Mutating a minibinder against a DUF721 domain-containing protein

Target, a DUF721 domain-containing protein from Bacteroidota: MEGISIGDAIKEFLSQYKHSDRILEAQLVGVWNQIIDPHINSFTQSVTFKKGKLFVSLSSSVSRNELMMNKRKIIASINEYFGYEVISDIVLR

Starting minibinder: SRDEEELAAFVYKVAEKYKDSVNELKKFMVQFVAFAVSRRASTEEEKERELEMMARVMLEVFKNFFSEEQAEEIVRKIIKTVKRLLALQ

Backbone model:
């Protein structure tokens, strides 16, 4: 076993936990890429996370409108992927 | 083992803190388990062994705060999400 001890993992985790938004953001980018239709996702310019909200910029107004019409379903899909409520809203830009 | 004892003590403190909000408990534990497995295991076999150990410890601890059925469901959801997040890496 080449890994660190459980005690050290706890210490390291707690030291970085104050940056939980950054950790969740990286995970949410991966989840977004996993669950969004690849055709629509080809227009995604950025995905950021702050204070329980996901901020998504798209290069296509048609794609943005389609996501807006399905916002509640997408929020539910993301939270179901995590098994708990991670986001409360998606802000489309 | 010493690692398991330290983990159990930590998980107990976390469960005590979040016993009134399973959503927050799941959120915290998912983040911790994903981090700890990534730092402690490199191969898929090592990751599975770590996940099995952590699931066993969480279940043992959560039975002090929840019914056995609820504890099993909470642990199942945590492990499922962690496996999904690890696969994205």
């Amino acid at each position: 076993m080449e890994g660190i001890s459980i005690g050290d993992a706890i210490k390291e985790f707690l030291s970085q936990y104050k940056h939980s938004d950054r950790i969740l953001e990286a995970q949410l980018v991966g989840v977004w890429n996993q669950i969004i239709d690849p055709h629509i996702n080809s227009f995604t310019q950025s995905v950021t996370f702050k204070k329980g909200k996901l901020f998504v910029s798209l290069s296509s107004s048609v794609s943005r409108n389609e996501l807006m019409m399905n916002k509640r379903k997408i929020i539910a899909s993301i939270n179901e992927y995590f098994g708990y409520e991670v986001i409360s809203d998606i802000v489309l830009r | 083992s010493r690692d398991e004892e330290e983990l159990a003590a930590f998980v107990y403190k976390v469960a005590e803190k979040y016993k009134d909000s399973v959503n927050e408990l799941k959120k915290f534990m998912v983040q911790f388990v994903a981090f700890a497995v990534s730092r402690r295991a490199s191969t898929e076999e090592e990751k599975e062994r770590e996940l099995e150990m952590m699931a066993r410890v969480m279940l043992e601890v959560f039975k002090n705060f929840f019914s056995e059925e609820q504890a099993e469901e909470i642990v199942r959801k945590i492990i499922k999400t962690v496996k999904r997040l690890l696969a994205l890496q």

Binder helices 1 and 2 meet the target's largely hydrophobic N-terminal stretch, including I6, I10 and F13. Helix 2 also reaches target Q27 and the G83–E85 loop, while helix 4 lies against target Q27, G30, V31, Y81 and F82. All structures and binding outcomes here are computed, not measured. Each mutant is built on and compared with the working design, the best so far.

1. How is binding affected by A34K? Prediction: It isn't, really. Binder A34, in helix 2, has no steady target contact, and the longer lysine only grazes target Q27. The starting sequence remains the working design.

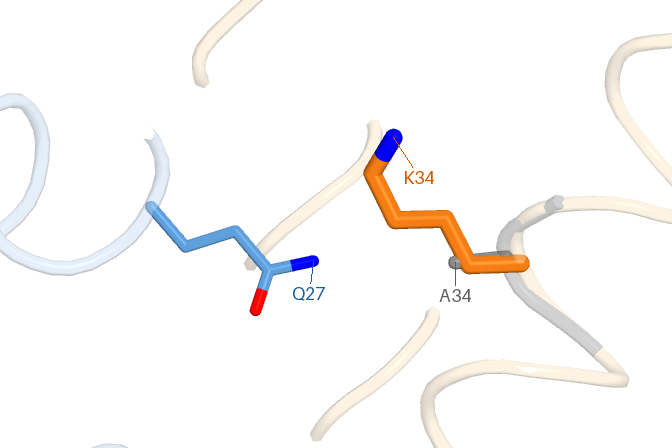
A34K beside target Q27, with the old side chain gray, the new one orange and the target blue. Only one of the repeated predictions is pictured each time, with dashes for its possible hydrogen bonds; the text goes by what most predictions agree on, which may be fewer bonds.

2. What does T81H mean for target engagement? Prediction: Probably weaker engagement. In helix 4, histidine trades threonine's hydrogen bond to the target F82 backbone for one to the E80 backbone, and rests against F82 and G83. Binder K80 gains a salt bridge to target E80, but binder R84 loses its bond to the target Y81 backbone, suggesting that the larger ring disturbs the fit. Threonine stays.

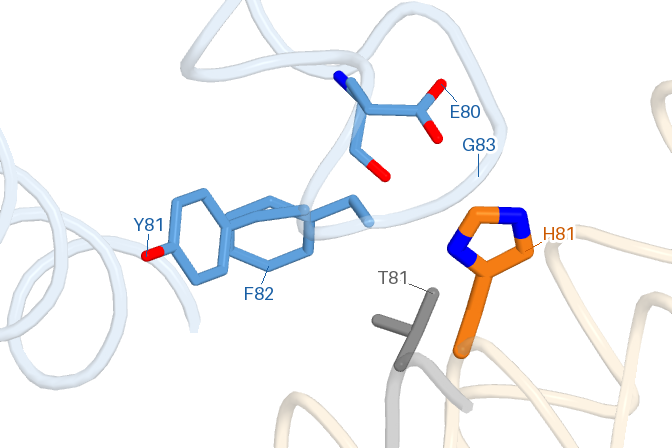
T81H with target E80, Y81, F82 and G83.

3. Do F35H and K80R together help or harm binding? Prediction: They help. Binder H35 keeps phenylalanine's contact with target F13, gives up A9 and Q16, and hydrogen-bonds to E12. Binder R80 forms a salt bridge with target E80 and bonds to its backbone, where lysine had no lasting contact. Both offer polar partners to acidic residues, though neither can be credited alone. Both carry forward.

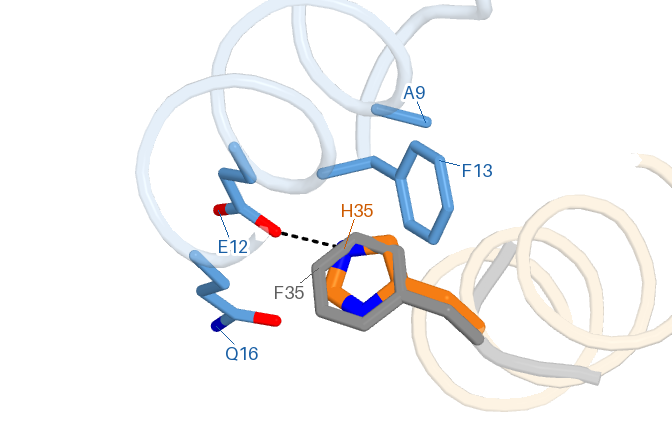
F35H with target A9, E12, F13 and Q16.

4. Is the Q70K mutant expected to keep, gain or lose binding? Prediction: Likely to keep it. Neither side chain at this helix 4 position steadily reaches the target. The mutation is not adopted.

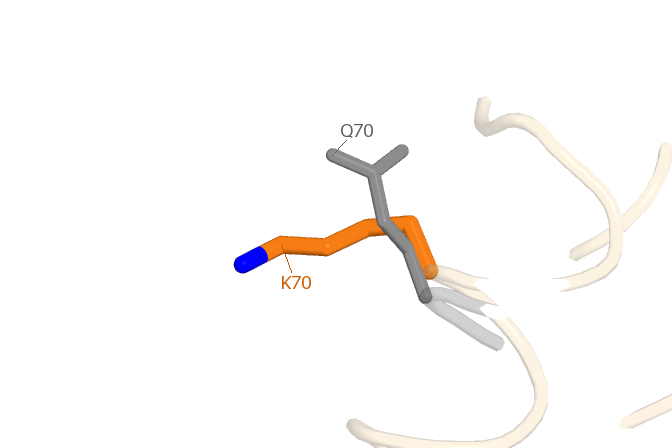
Q70K, with no target residue near enough to draw.

5. Is V30I likely to make the binder stickier toward the target? Prediction: Yes, likely stickier. Both residues sit against target Y84 from helix 2. No new partner explains the gain, but isoleucine's extra carbon may cover the aromatic ring better. V30I joins the working design.

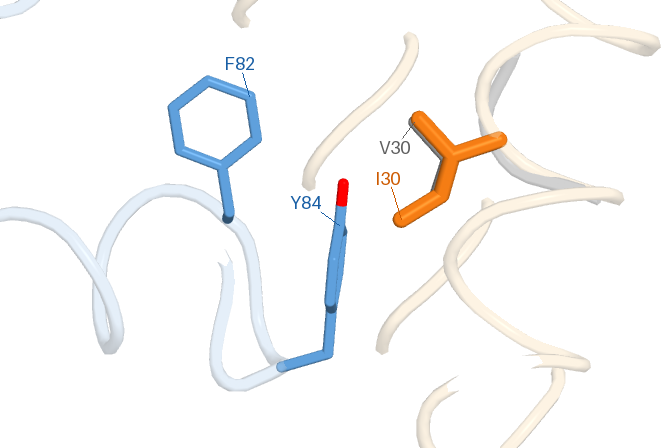
V30I with target F82 and Y84.

6. How is binding affected by V11L, A34K and A36V? Prediction: Positively. Binder position 11, in helix 1, stays out of the interface. In helix 2, K34 brushes target Q27, and V36 lightly touches target I6 as well as alanine's neighbor A9. Binder D3 loses its bond to the target I6 backbone. These contacts don't explain the gain, and A34K alone was neutral earlier. All three are kept.

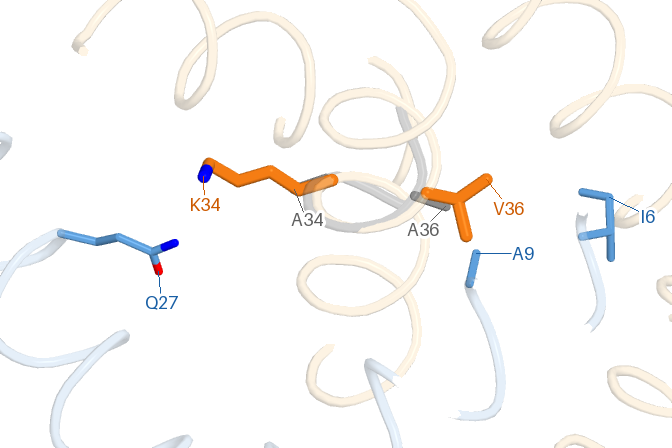
A36V and A34K with target I6, A9 and Q27.

7. What do D3E, K26I and K27P mean for engagement? Prediction: Probably far weaker engagement. Binder E3 restores the bond to the target I6 backbone. However, binder I26 loses lysine's bond to the target G83 backbone and scarcely reaches Y84. Binder P27 still meets that tyrosine, but binder N23 loses both it and the bond to target E85. Proline lacks a backbone NH and may distort helix 2, although its effect is not isolated. None is kept.

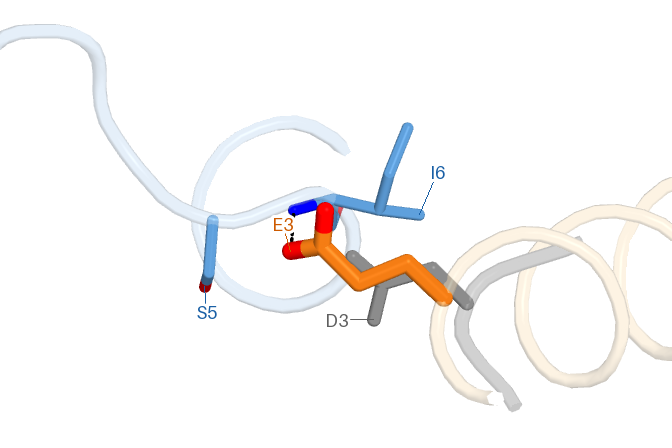
D3E with target S5 and I6.

8. Does R40S help or harm binding? Prediction: Neither, really. From helix 2, arginine bonds to the target I4 backbone and lies against I4 and I6, which serine only skims. Binder S42 gains a bond to the target M1 backbone and binder V36 settles onto target A9, perhaps compensating. Arginine stays.

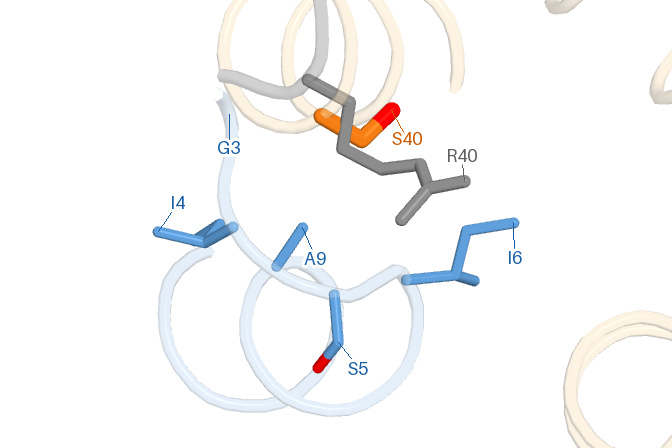
R40S with target G3, I4, S5, I6 and A9.

9. Should the R80W mutant keep, gain or lose binding? Prediction: Likely to lose binding. Tryptophan rests on target E80 and Y81 but gives up arginine's salt bridge and backbone bond with E80. Neighboring binder R84 loses its own links to that glutamate too. Aromatic bulk seems a poor substitute for this polar network, and arginine remains.

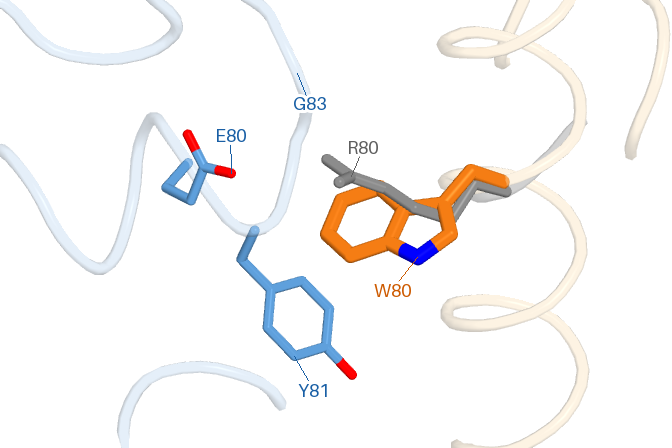
R80W with target E80, Y81 and G83.

10. Are Q31A, H35F and R84K likely to make the binder stickier? Prediction: No, likely far less sticky. Binder positions 31 and 35 still touch target F13 but lose their hydrogen bonds to target Q27 and E12, respectively. Binder K84 stays against target Y81 without arginine's polar links to E80 and Y81. Packing alone appears insufficient, though each mutation's share is unknown. All are dropped.

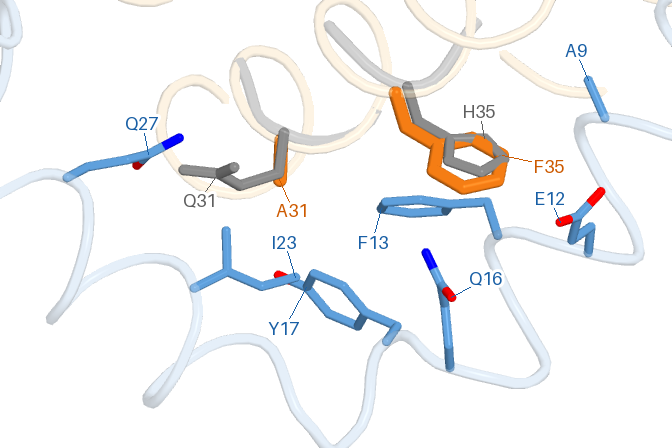
H35F and Q31A among target residues including E12, F13 and Q27.

11. How is binding affected by E6R? Prediction: Hardly at all. Either residue in helix 1 only grazes target G7. Elsewhere, binder K27 gains a salt bridge with target D21, while binder R84 loses its bridge with target E80. The working design is unchanged.

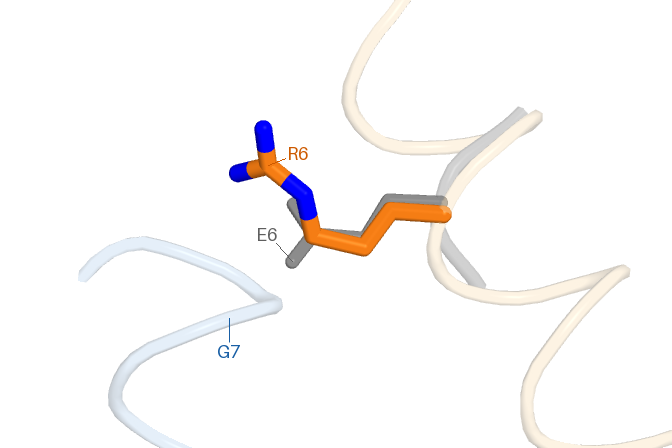
E6R with target G7.

12. What follows for engagement from D3E, K27P and L88A? Prediction: Probably much weaker engagement. Binder E3 bonds to the target I6 backbone, P27 still touches target Y84, and the smaller A88 still meets target G30 and V31. Binder L7 leaves target I6, and binder N23 again loses its Y84 contact and E85 bond in the target loop. The echo of mutant 7 casts suspicion on proline, but D3E is also in both. None carries forward.

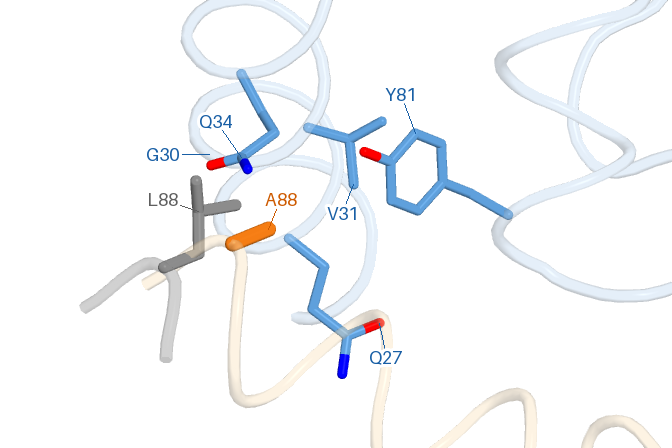
L88A with target Q27, G30, V31, Q34 and Y81.

13. Does L7M help or harm binding? Prediction: Neither, really. Methionine takes over leucine's contact from helix 1 to target I6, so either hydrophobic side chain seems adequate. Leucine stays.

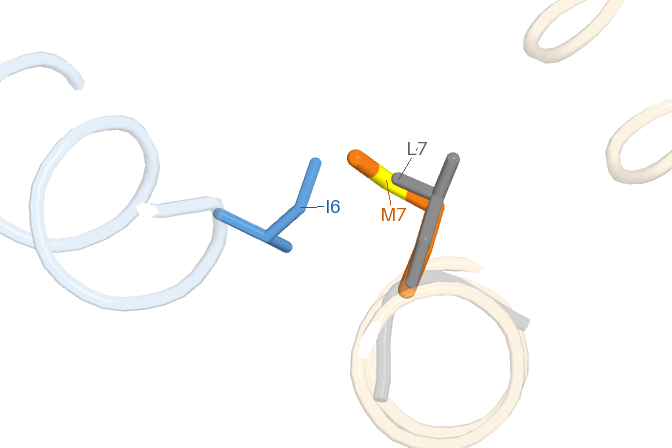
L7M with target I6.

14. Is the F10V mutant expected to keep, gain or lose binding? Prediction: Likely to keep it. The smaller helix 1 residue holds target I10 but no longer reaches L14. New contacts from binder V36 and R40 around target S5 and A9 may offset this. Phenylalanine is retained.

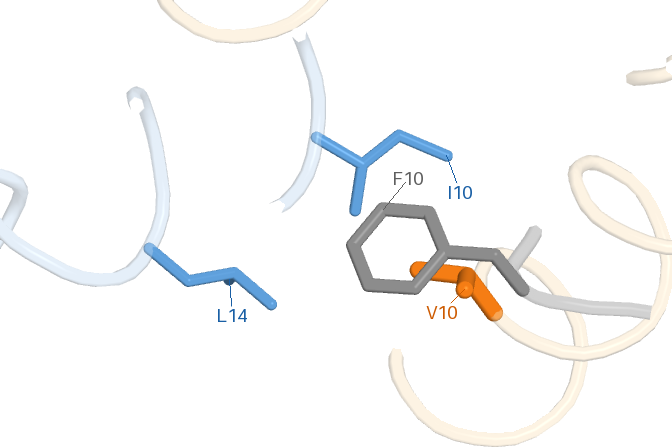
F10V with target I10 and L14.

15. Is K26Y likely to make the binder stickier? Prediction: No, likely unchanged. Tyrosine loses the bond to the target G83 backbone but stays against Y84, and binder K27 gains a salt bridge with target D21. That backbone bond appears dispensable here. K26Y is not adopted.

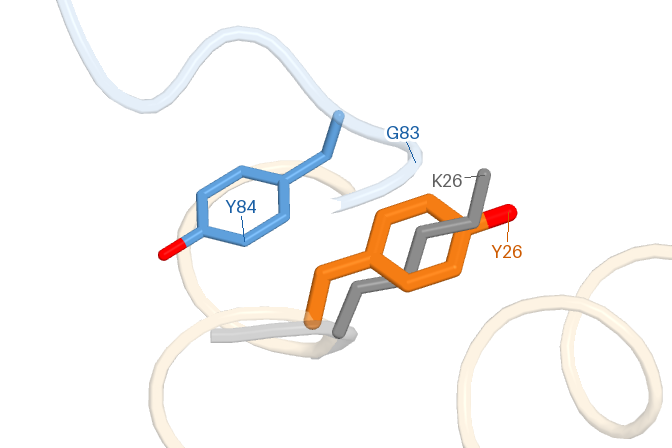
K26Y with target G83 and Y84.

16. How is binding affected by S38W and L85M? Prediction: Very negatively. Binder position 38, in helix 2, has no steady target contact either way, and M85 in helix 4 meets target Q27 and F82 as leucine does. The contacts leave the loss unexplained, and either mutation could be responsible. Both are discarded.

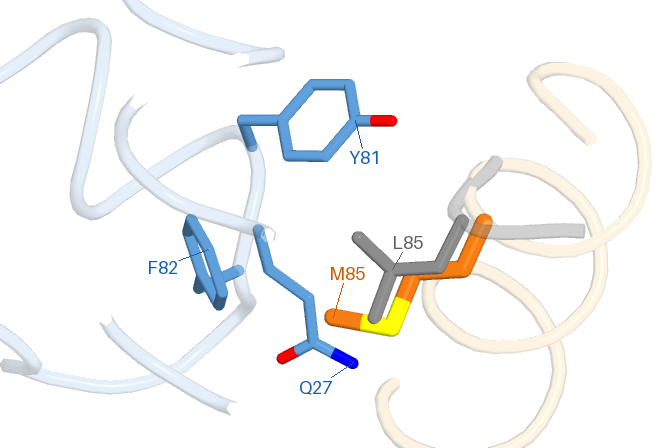
L85M with target Q27, Y81 and F82.

17. What do N23Q and F32L mean for engagement? Prediction: Probably far weaker engagement. In helix 2, the longer Q23 keeps target Y84 but loses E85, including the backbone hydrogen bond. The smaller L32 keeps target F13 but loses I10. Either loss may matter, despite new contacts from binder R40 to target S5 and binder M53 to target I6. Neither mutation is kept.

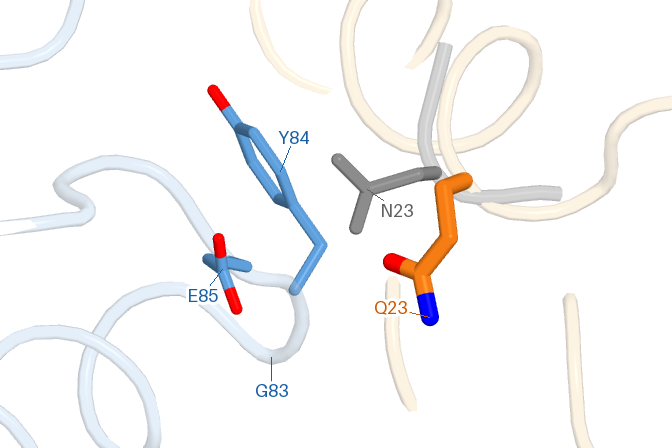
N23Q with target G83, Y84 and E85.

The best design overall is mutant 6: SRDEEELAAFLYKVAEKYKDSVNELKKFMIQFVKHVVSRRASTEEEKERELEMMARVMLEVFKNFFSEEQAEEIVRKIIRTVKRLLALQ

It carries V11L, V30I, A34K, F35H, A36V and K80R. Its interface is modeled with confidence, and it is predicted to bind far better than the starting design.

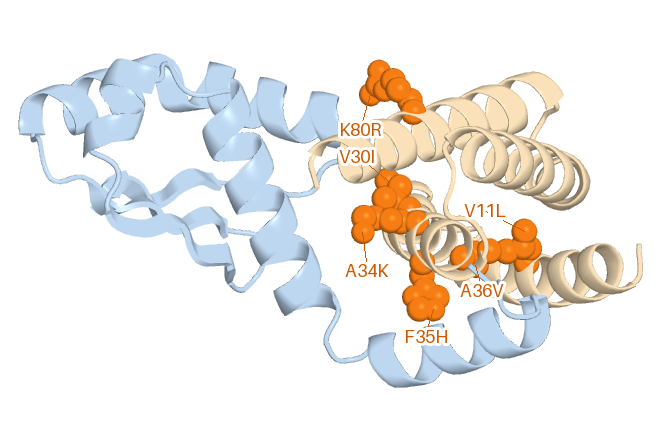
The final complex, with the target pale blue, the binder pale orange and the changed side chains as orange spheres.

What does this target want from a binder? The predictions favor hydrophobic packing bordered by polar partners. In helix 2, that means isoleucine at 30 against target Y84. Judging from combined mutations, it also means F32 across target I10 and F13, with N23, Q31 and H35 hydrogen-bonding to target E85, Q27 and E12, respectively. In helix 4, they favor arginines at 80 and 84 beside target E80, and compact threonine at 81 against target F82.

Binder positions 6, 7, 10, 26, 34, 40 and 70 tolerate the single mutations tried. The predictions discourage histidine at 81, tryptophan at 80, S38W paired with L85M, and stripping several polar contacts at once. Proline at 27, within the helix facing the target loop, is probably best avoided too.